# Nanobody variants against GDP-mannose pyrophosphatase

The target is GDP-mannose pyrophosphatase from Alphaproteobacteria.

Target sequence: MRDRVPDPGERPPVTDQTPDIVATATRVTYENRWMRVREDAIRRRDGSPGIYGVVEKDDFTLVVPIHDDGSVELVQQYRYPVGERLWEFPMGMWGPRGTDPLVVAAHELREETGLVATHLRHVGTMFEAPGTMNQGAHIVLATGLTRGEAALETEEQDLISRRIPRPEFDRMIRDGEIRDAITMAAWGLLLVKGLVKP

Starting nanobody, with residues numbered sequentially along the chain rather than by an antibody scheme: DVQLVESGGGLVQPGGSLRLSCAASGFTISEYPVGWFRQAPGKEREFIGAIDGKIGKTFYAVSEKGRFTISRDNSKNTLYLQMNSLRPEDTAVYYCAAYLPNPELGEMTLYWGQGTLVTVSS

Predicted complex (target, then binder):
Amino acid sequence: MRDRVPDPGERPPVTDQTPDIVATATRVTYENRWMRVREDAIRRRDGSPGIYGVVEKDDFTLVVPIHDDGSVELVQQYRYPVGERLWEFPMGMWGPRGTDPLVVAAHELREETGLVATHLRHVGTMFEAPGTMNQGAHIVLATGLTRGEAALETEEQDLISRRIPRPEFDRMIRDGEIRDAITMAAWGLLLVKGLVKP
Amino acid sequence: DVQLVESGGGLVQPGGSLRLSCAASGFTISEYPVGWFRQAPGKEREFIGAIDGKIGKTFYAVSEKGRFTISRDNSKNTLYLQMNSLRPEDTAVYYCAAYLPNPELGEMTLYWGQGTLVTVSS
């Protein structure tokens, strides 16, 4: 408790600088090379105590590759936590923490699809699941695409890529064949920003 | 002004070797991704390999693994492509390319050199 106790019935003022929830203690419960899980004892703005579990993961970059005719490029890979192969925009991490997302985008696009874009544009950022984890995503639009051979590393993934005509892509979303949330959210961001045709 | 100038192309026998150079000006080669592409007659331009600017890690297209080596000399601001065991299907115009930022926030554009012709024939 600070030095001053508010009068009964008085509410402390809420300011933009005051977090609604503060940690009072922190404990790491699990860690590996991909994630760190902590449990925080917390105090809410009204003073009530609680706990909050947080998954910490580094940000990733998602690339939206759009061909000159409006077709998109998707990859399909196995997502172990859900036990299925999902259609997604290319995404991943590359290089040390803090590597420019545009550099990451160029690398991931080439490695996973063999595509090279003449123009890469950072469109925005978004959170993956901010109620549970702090992981964010950089959304990068890639245009002026030229297809080459995929660039292979020693950790080459068993994934496939496909050029999908725009009407088919729209149908895949409408019919639930694309179920990766961030893929759909990135597309929605591009639509609202006017960077792709409705 | 950004320039990428390739040199070292020419006629070479099958099984031979050739070293291409790309002299960069207007930017520091060690700060941005730079790489090599080629375009054979009647074909689309294809990726050969690249070196990441700050990290310095190289990576290559699968079809070129083991025959081609990318290196750079930062003191000369120059990218190299060493090509060994050349075959007639390696005949192409070879391009150097770099991703460079626009002055505006959040964009990079791929800049190309003019290319140098490599012909592999008996």
């Amino acid at each position: 408790m600070r030095d001053r106790v508010p009068d009964p019935g008085e509410r402390p003022p809420v300011t933009d600088q005051t977090p609604d929830i503060v940690a009072t203690a922190t404990r790491v419960t699990y860690e590996n090379r991909w994630m760190r899980v902590r449990e925080d004892a917390i105090r809410r703005r009204d003073g009530s105590p609680g706990i909050y579990g947080v998954v910490e993961k580094d940000d990733f970059t998602l690339v939206v590759p759009i061909h000159d005719d409006g077709s998109v490029e998707l990859v399909q890979q196995y997502r172990y936590p859900v036990g299925e192969r999902l259609w997604e925009f290319p995404m991943g991490m590359w290089g040390p923490r803090g590597t420019d997302p545009l550099v990451v985008a160029a690398h991931e696009l080439r490695e996973e699809t063999g595509l090279v874009a003449t123009h890469l544009r950072h469109v925005g950022t978004m959170f993956e699941a901010p109620g549970t984890m702090n992981q964010g995503a950089h959304i990068v639009l890639a245009t002026g695409l030229t297809r080459g051979e995929a660039a292979l590393e020693t950790e080459e993934q068993d994934l496939i890529s496909r050029r999908i005509p725009r009407p088919e892509f729209d149908r895949m979303i409408r019919d639930g064949e694309i179920r990766d949330a961030i893929t759909m959210a990135a597309w929605g961001l591009l639509l609202v920003k006017g960077l792709v045709k409705p | 002004d950004v320039q990428l100038v390739e040199s070292g192309g020419g006629l070479v026998q099958p099984g031979g070797s050739l070293r291409l150079s790309c002299a960069a000006s207007g930017f520091t080669i060690s700060e941005y991704p730079v790489g090599w592409f080629r375009q054979a007659p009647g074909k689309e331009r294809e990726f050969i390999g690249a070196i990441d600017g700050k990290i310095g890690k190289t990576f290559y297209a699968v079809s070129e693994k083991g025959r081609f080596t990318i290196s750079r000399d930062n003191s000369k601001n120059t990218l190299y492509l060493q090509m060994n065991s050349l075959r007639p299907e390696d005949t192409a115009v070879y391009y150097c390319a770099a991703y460079l930022p626009n002055p505006e926030l959040g964009e990079m554009t791929l800049y190309w050199g003019q290319g140098t012709l490599v012909t592999v024939s008996s």

Every structure and every verdict on binding here comes from computation rather than experiment.

## 1. M108I

The binder with M108I, a mutation in its CDR3 loop, is expected to bind the target less avidly than the starting design. A flexible methionine gives way to isoleucine, which is also hydrophobic but branches next to the backbone. Neither design can be placed reliably on the target, so contacts cannot explain the difference. The starting design remains the current lead.

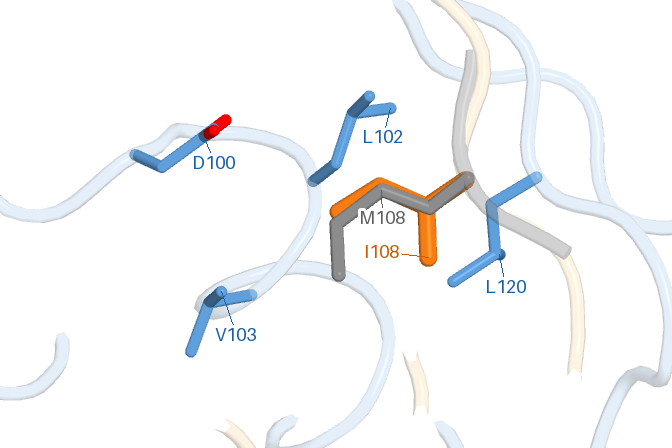
M108I is shown with the old side chain in gray, the new one in orange, and target residues Asp100, Leu102, Val103 and Leu120 in blue. Here and below, any dashes link polar atoms that lie close in one sampled model; the description keeps to bonds found in a majority of the models.

## 2. P101S

The next variant carries P101S, also in CDR3, and is predicted to bind far more strongly than the current lead. The nanobody now has a credible placement on the target, although its Ser101 makes no lasting contact there.

The benefit is therefore probably indirect. Proline restricts the backbone and lacks an amide hydrogen, so serine may free the loop to take a shape that fits the target. P101S is carried forward.

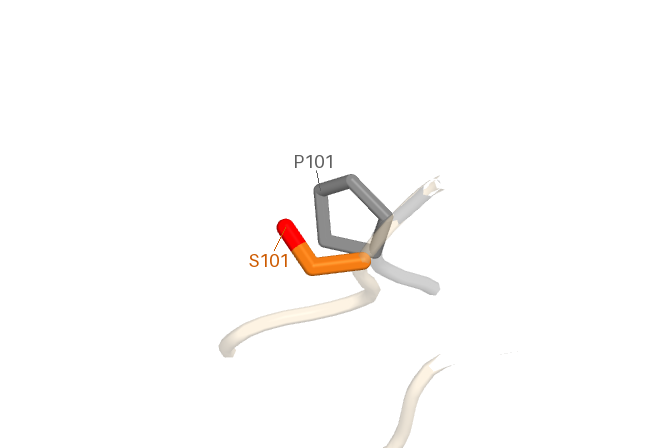
P101S is shown in close-up, with no target residue near enough to be drawn.

## 3. P33I and M108L

Together, P33I in CDR1 and M108L in CDR3 are a predicted improvement. Binder Pro33 only grazes target Val103, whereas Ile33 rests against His107 on the same target helix. Binder Met108 lies against target Leu102, Val103 and Leu120. Leu108 keeps the contacts with both leucines, along with a hydrogen bond between its backbone and that of Leu120.

Hydrogen bonds also appear elsewhere, from binder Asp52 to target His107 and, through backbone, between binder Ser63 and target Glu149. Isoleucine may help seat the binder around the histidine while leucine suits the hydrophobic patch, but neither mutation is tested alone, so neither can take the credit. Both join the current lead.

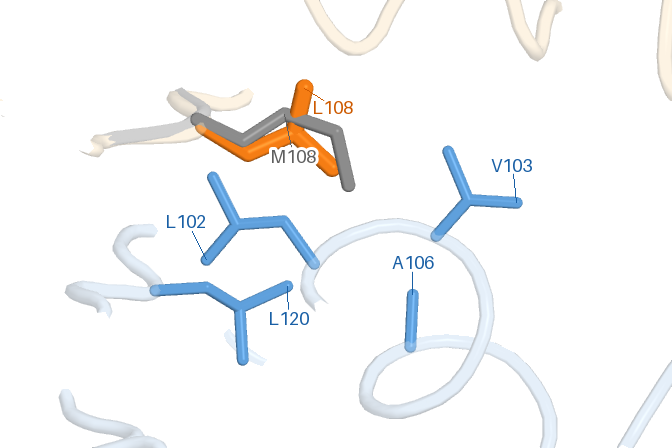
M108L is shown with target residues Leu102, Val103, Ala106 and Leu120.

## 4. D52F and G106T

With D52F in CDR2 and G106T in CDR3, the modelled interaction is undermined. Binder Asp52 touches target Trp94 and hydrogen-bonds to target His107. Phe52 lies against both rings but has no polar group to keep that bond, and binder Ile33 loses its contact with His107 too. Binder Thr106 retains the main-chain hydrogen bond that glycine makes with target His122.

The disruption around His107 looks the likelier cause, although a cost from threonine cannot be excluded. Neither mutation is kept.

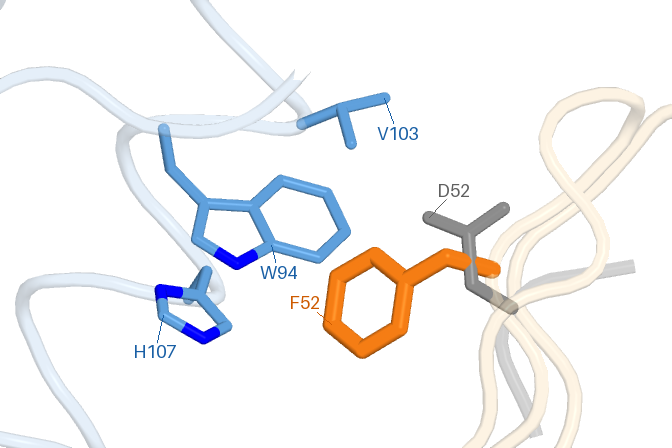
D52F is shown with target residues Trp94, Val103 and His107.

## 5. E107D

The binder with E107D in CDR3 is expected to bind less avidly than the current lead. Glutamate and aspartate make the same contacts here: each hydrogen-bonds to target His119 and sits against both that residue and target Arg121.

The contacts thus leave the loss unexplained. Aspartate keeps the negative charge but is one methylene shorter, so it may reach the same partners with poorer geometry. Glu107 stays.

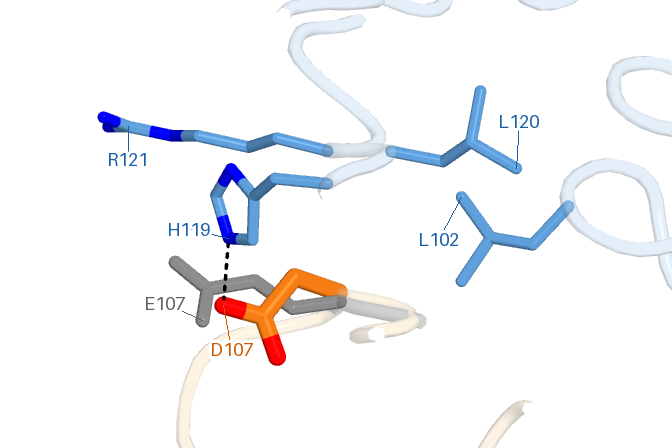
E107D is shown with target residues Leu102, His119, Leu120 and Arg121.

## 6. L108F

This variant introduces L108F and is computed to bind far more weakly than the current lead. Binder Leu108 does two jobs, nestling its side chain against target Leu102 and Leu120 while its backbone pairs with that of Leu120. With phenylalanine, the nanobody no longer has a dependable position on the target.

A plausible reading is that the large, rigid ring does not fit where the target's helix and strand meet. Since isoleucine also fares worse than methionine in the starting design, shape seems to matter here as well as hydrophobicity. Leu108 is retained.

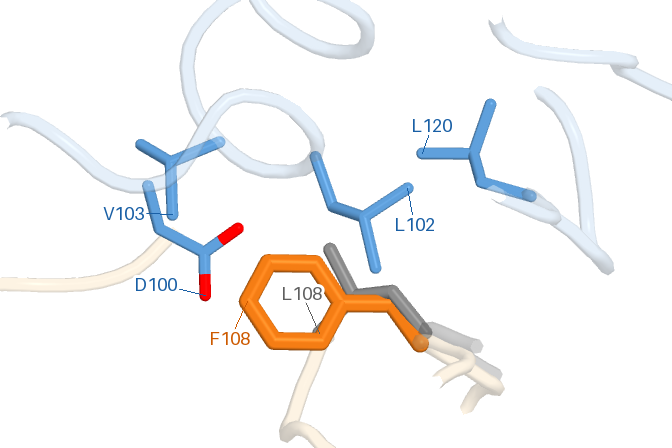
L108F is shown with target residues Asp100, Leu102, Val103 and Leu120.

## 7. I55M

I55M, in CDR2, amounts to a neutral change in predicted binding. Binder Ile55 leans on Trp94 in a target loop, and the longer Met55 keeps that contact while also reaching target Pro96.

An added contact need not bring an advantage. Whatever the extra reach provides may be too small to matter, or may be offset by the cost of holding a flexible side chain still. The current lead keeps Ile55.

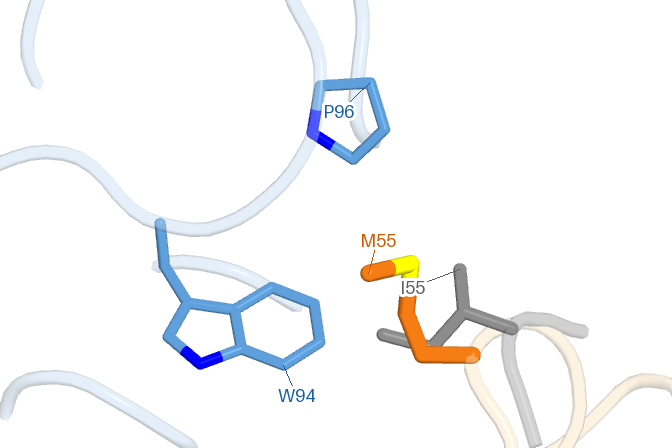
I55M is shown with target residues Trp94 and Pro96.

## 8. Y32N

With Y32N in CDR1, the modelled interaction is reinforced. Neither tyrosine nor asparagine at this position touches the target consistently. The new contact lies elsewhere, between Val62 in the binder's framework and Ala151 in a target loop.

Replacing a bulky ring with a small polar group next to binder Ile33 may let the loop, or the whole nanobody, settle a little differently. The contacts do not establish how. Y32N is carried forward alongside P33I, P101S and M108L.

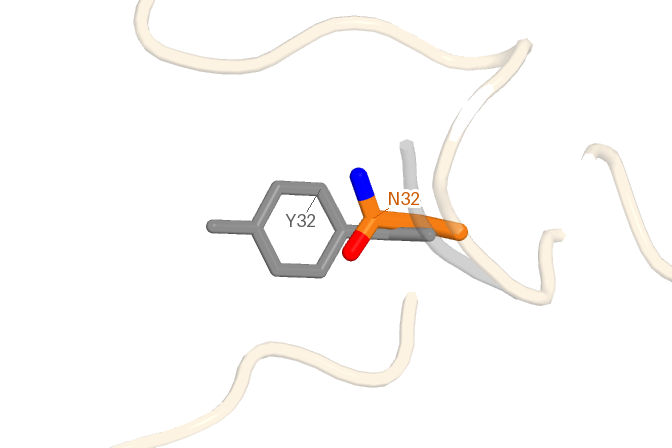
Y32N is shown in close-up, with no target residue lying close enough to appear.

## 9. D52N

The binder with D52N is expected to bind far less avidly than the current lead. In that lead, binder Asp52 fits against target Trp94 and His107 and hydrogen-bonds to the histidine. Asn52 loses all of this and merely brushes target Val103. Binder Ile33 also trades its contact with His107 for one with Val103.

Asparagine is almost the same size as aspartate, which points to chemistry as the cause. The charged carboxylate is probably a better partner for the histidine than a neutral amide, and that pairing may hold the neighboring contacts in place. Asp52 stays.

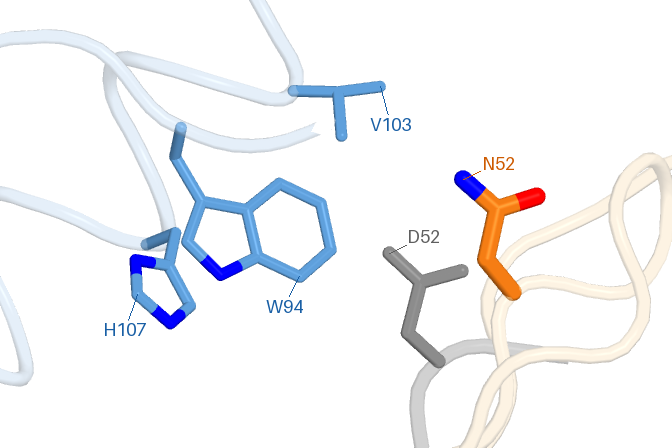
D52N is shown with target residues Trp94, Val103 and His107.

## 10. D52H

Next comes D52H, and this binder is predicted to bind far more weakly than the current lead. Binder His52 touches target Trp94 and Val103 but gives up both the packing and the hydrogen bond with target His107. Binder Ile33 again loses that histidine as well.

Every variant that replaces Asp52, whether with phenylalanine, asparagine or histidine, loses both the hydrogen bond and the Ile33 contact with His107. This suggests that the two binder residues engage the histidine as a unit. The current lead is unchanged.

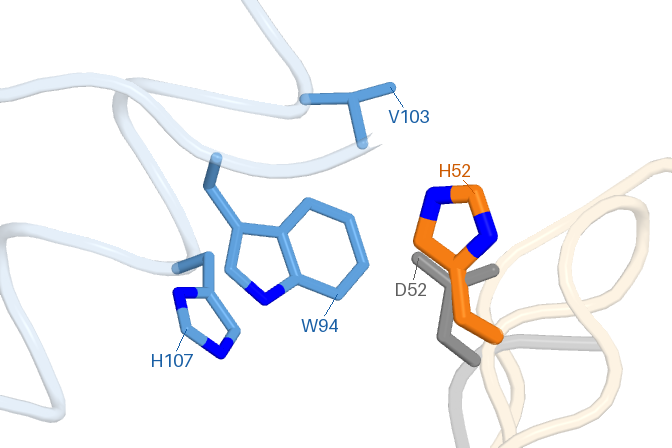
D52H is shown with target residues Trp94, Val103 and His107.

## 11. Y99V

Y99V, in CDR3, is a large predicted setback. Binder Tyr99 spans Ala106 on the target helix and Ala117 and Leu120 in the adjoining strand region, and it hydrogen-bonds to the backbone of Ala117. The valine variant yields no trustworthy binding arrangement.

Tyrosine offers a broad ring for nonpolar neighbors and a hydroxyl for a polar partner. Valine is much shorter and has no hydroxyl, so it probably cannot fill either role, though this variant does not reveal which matters more. Tyr99 is kept.

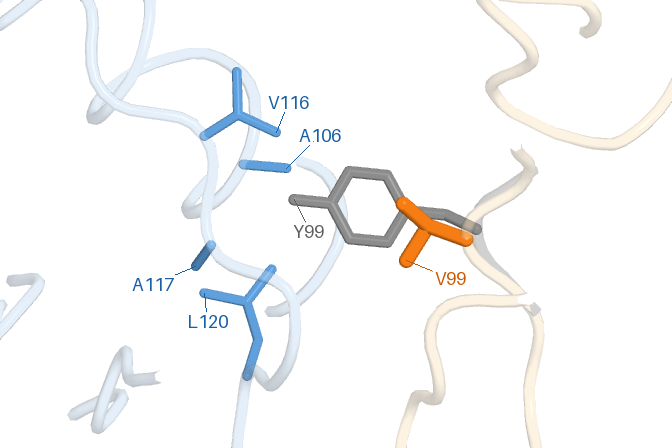
Y99V is shown with the variant laid onto the earlier design's pose, beside target residues Ala106, Val116, Ala117 and Leu120.

## 12. E107Y

E107Y severely undermines the modelled interaction. In the current lead, binder Glu107 rests against target Arg121, without the His119 contacts seen earlier. Tyr107 touches both target residues, while the contact between binder Val62 and target Ala151 disappears.

The ring gains a neighbor but removes a negative charge beside an arginine, and its bulk may shift the binder. Charge alone cannot account for this position, because aspartate also fares worse. Glutamate's combination of charge and length seems to suit it, and Glu107 remains.

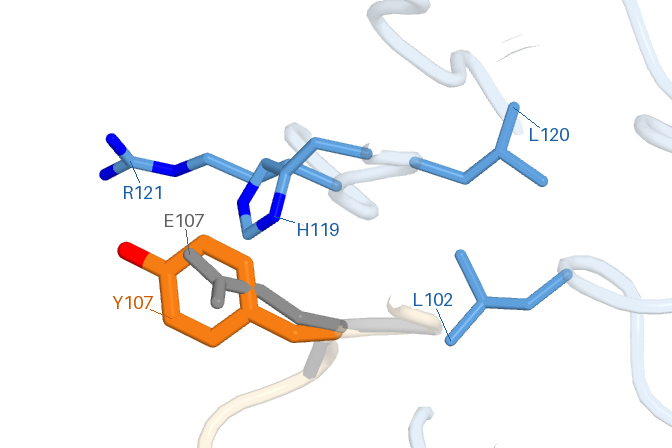
E107Y is shown with target residues Leu102, His119, Leu120 and Arg121.

## 13. I55V

The binder with I55V is expected to bind about as avidly as the current lead. Valine is one carbon smaller than isoleucine, yet it still meets target Trp94.

Isoleucine, methionine and valine all perform similarly at binder position 55, which suggests that a nonpolar contact with the tryptophan can be made in several ways. With no clear gain from the mutation, Ile55 stays.

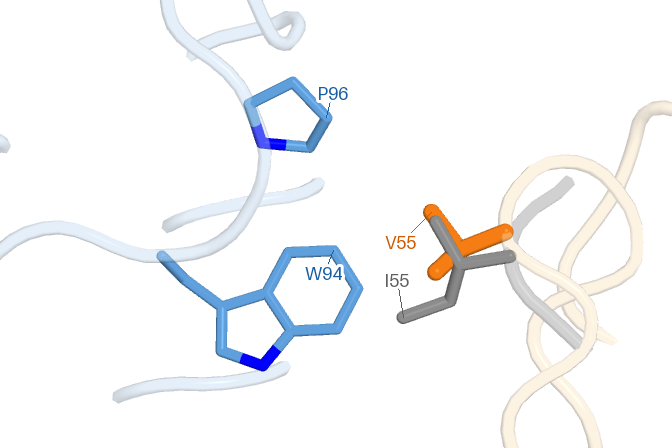
I55V is shown with target residues Trp94 and Pro96.

## 14. L110N

This variant carries L110N in CDR3 and is computed to bind far more weakly than the current lead. Binder Leu110 lies against target Thr118, and their backbones share a hydrogen bond. With asparagine, the binder's placement becomes too uncertain for contacts to be read.

Asparagine could in principle make the same backbone bond, so the side chain is the likely issue. Leucine may shield that bond from water and favor an extended backbone, both of which a small polar residue does less well. The mutation is not kept.

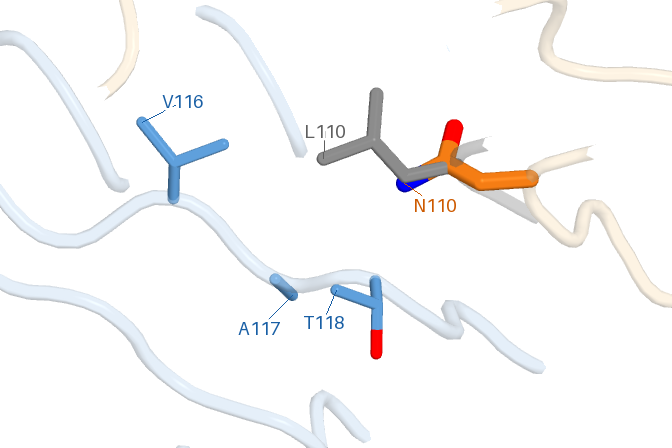
L110N is shown with target residues Val116, Ala117 and Thr118.

## 15. I33M and G106D

The combination of I33M and G106D is a predicted setback. Binder Met33 touches target His107, as isoleucine does. Binder Asp106 preserves the main-chain hydrogen bond to target His122 and adds packing against that residue. Elsewhere, however, binder Asp52 loses both its hydrogen bond and its packing with His107, and framework residue Phe47 parts from target Val116.

The longer methionine might crowd Asp52 away from the histidine, or replacing glycine might reshape CDR3 and tilt the binder. The two effects cannot be separated here, and neither mutation is carried forward.

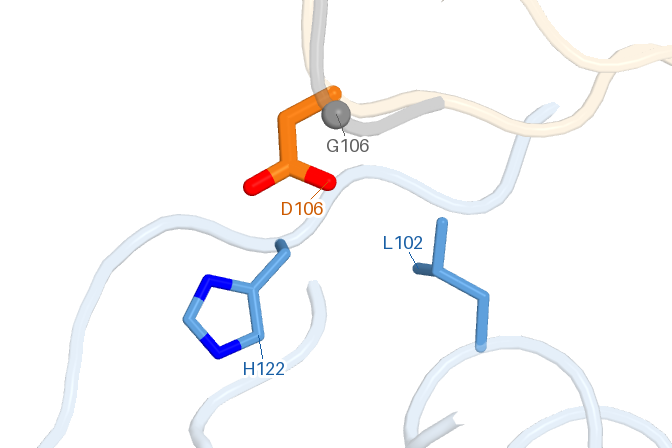
G106D is shown with target residues Leu102 and His122.

## The highest-ranked design

The best design overall is variant 8, which carries Y32N, P33I, P101S and M108L. It is predicted to bind far better than the starting design, and its interface is modelled with confidence.

Final sequence: DVQLVESGGGLVQPGGSLRLSCAASGFTISENIVGWFRQAPGKEREFIGAIDGKIGKTFYAVSEKGRFTISRDNSKNTLYLQMNSLRPEDTAVYYCAAYLSNPELGELTLYWGQGTLVTVSS

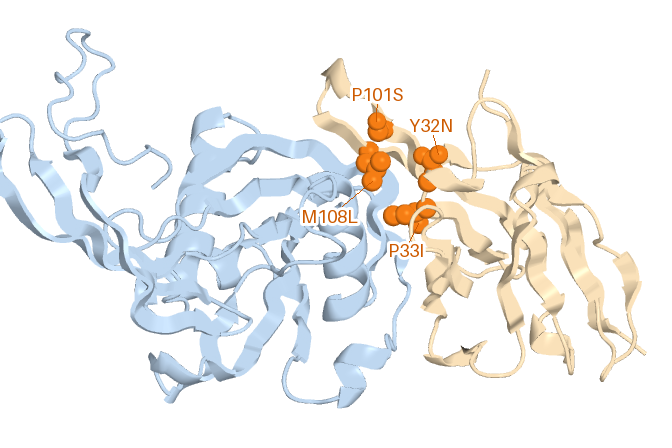
The whole final complex is shown with the target in pale blue, the binder in pale orange, and the side chains that differ from the start as orange spheres.

## What this target wants from a binder

The predictions favor a CDR3 that runs along the target's strand, with the backbones of binder Gly106, Leu108 and Leu110 hydrogen-bonded to those of target His122, Leu120 and Thr118, respectively. Leucine suits position 108, where it meets target Leu102, Val103 and Leu120 in the final design, and it also suits position 110. Glutamate is preferred at 107, beside target Arg121, and tyrosine at 99, where it bridges helix and strand.

Around target His107, the predictions favor a hydrogen-bonding aspartate at binder position 52, accompanied by isoleucine at 33. Position 55 accepts any of the nonpolar side chains tried against target Trp94. Binder Phe37, Phe47, Phe59, Val62 and Thr109 add further packing, though no variant tests them. Away from direct contact, serine is strongly preferred to proline at 101, and asparagine is preferred to tyrosine at 32.

The binder changes to avoid, on these predictions, are replacing Asp52, putting phenylalanine or probably isoleucine at 108, shortening Glu107 or exchanging it for tyrosine, shrinking Tyr99 to valine, and swapping Leu110 for polar asparagine. Replacements of Gly106 appear only in double mutants, both predicted to be weaker, so glycine is the cautious choice there.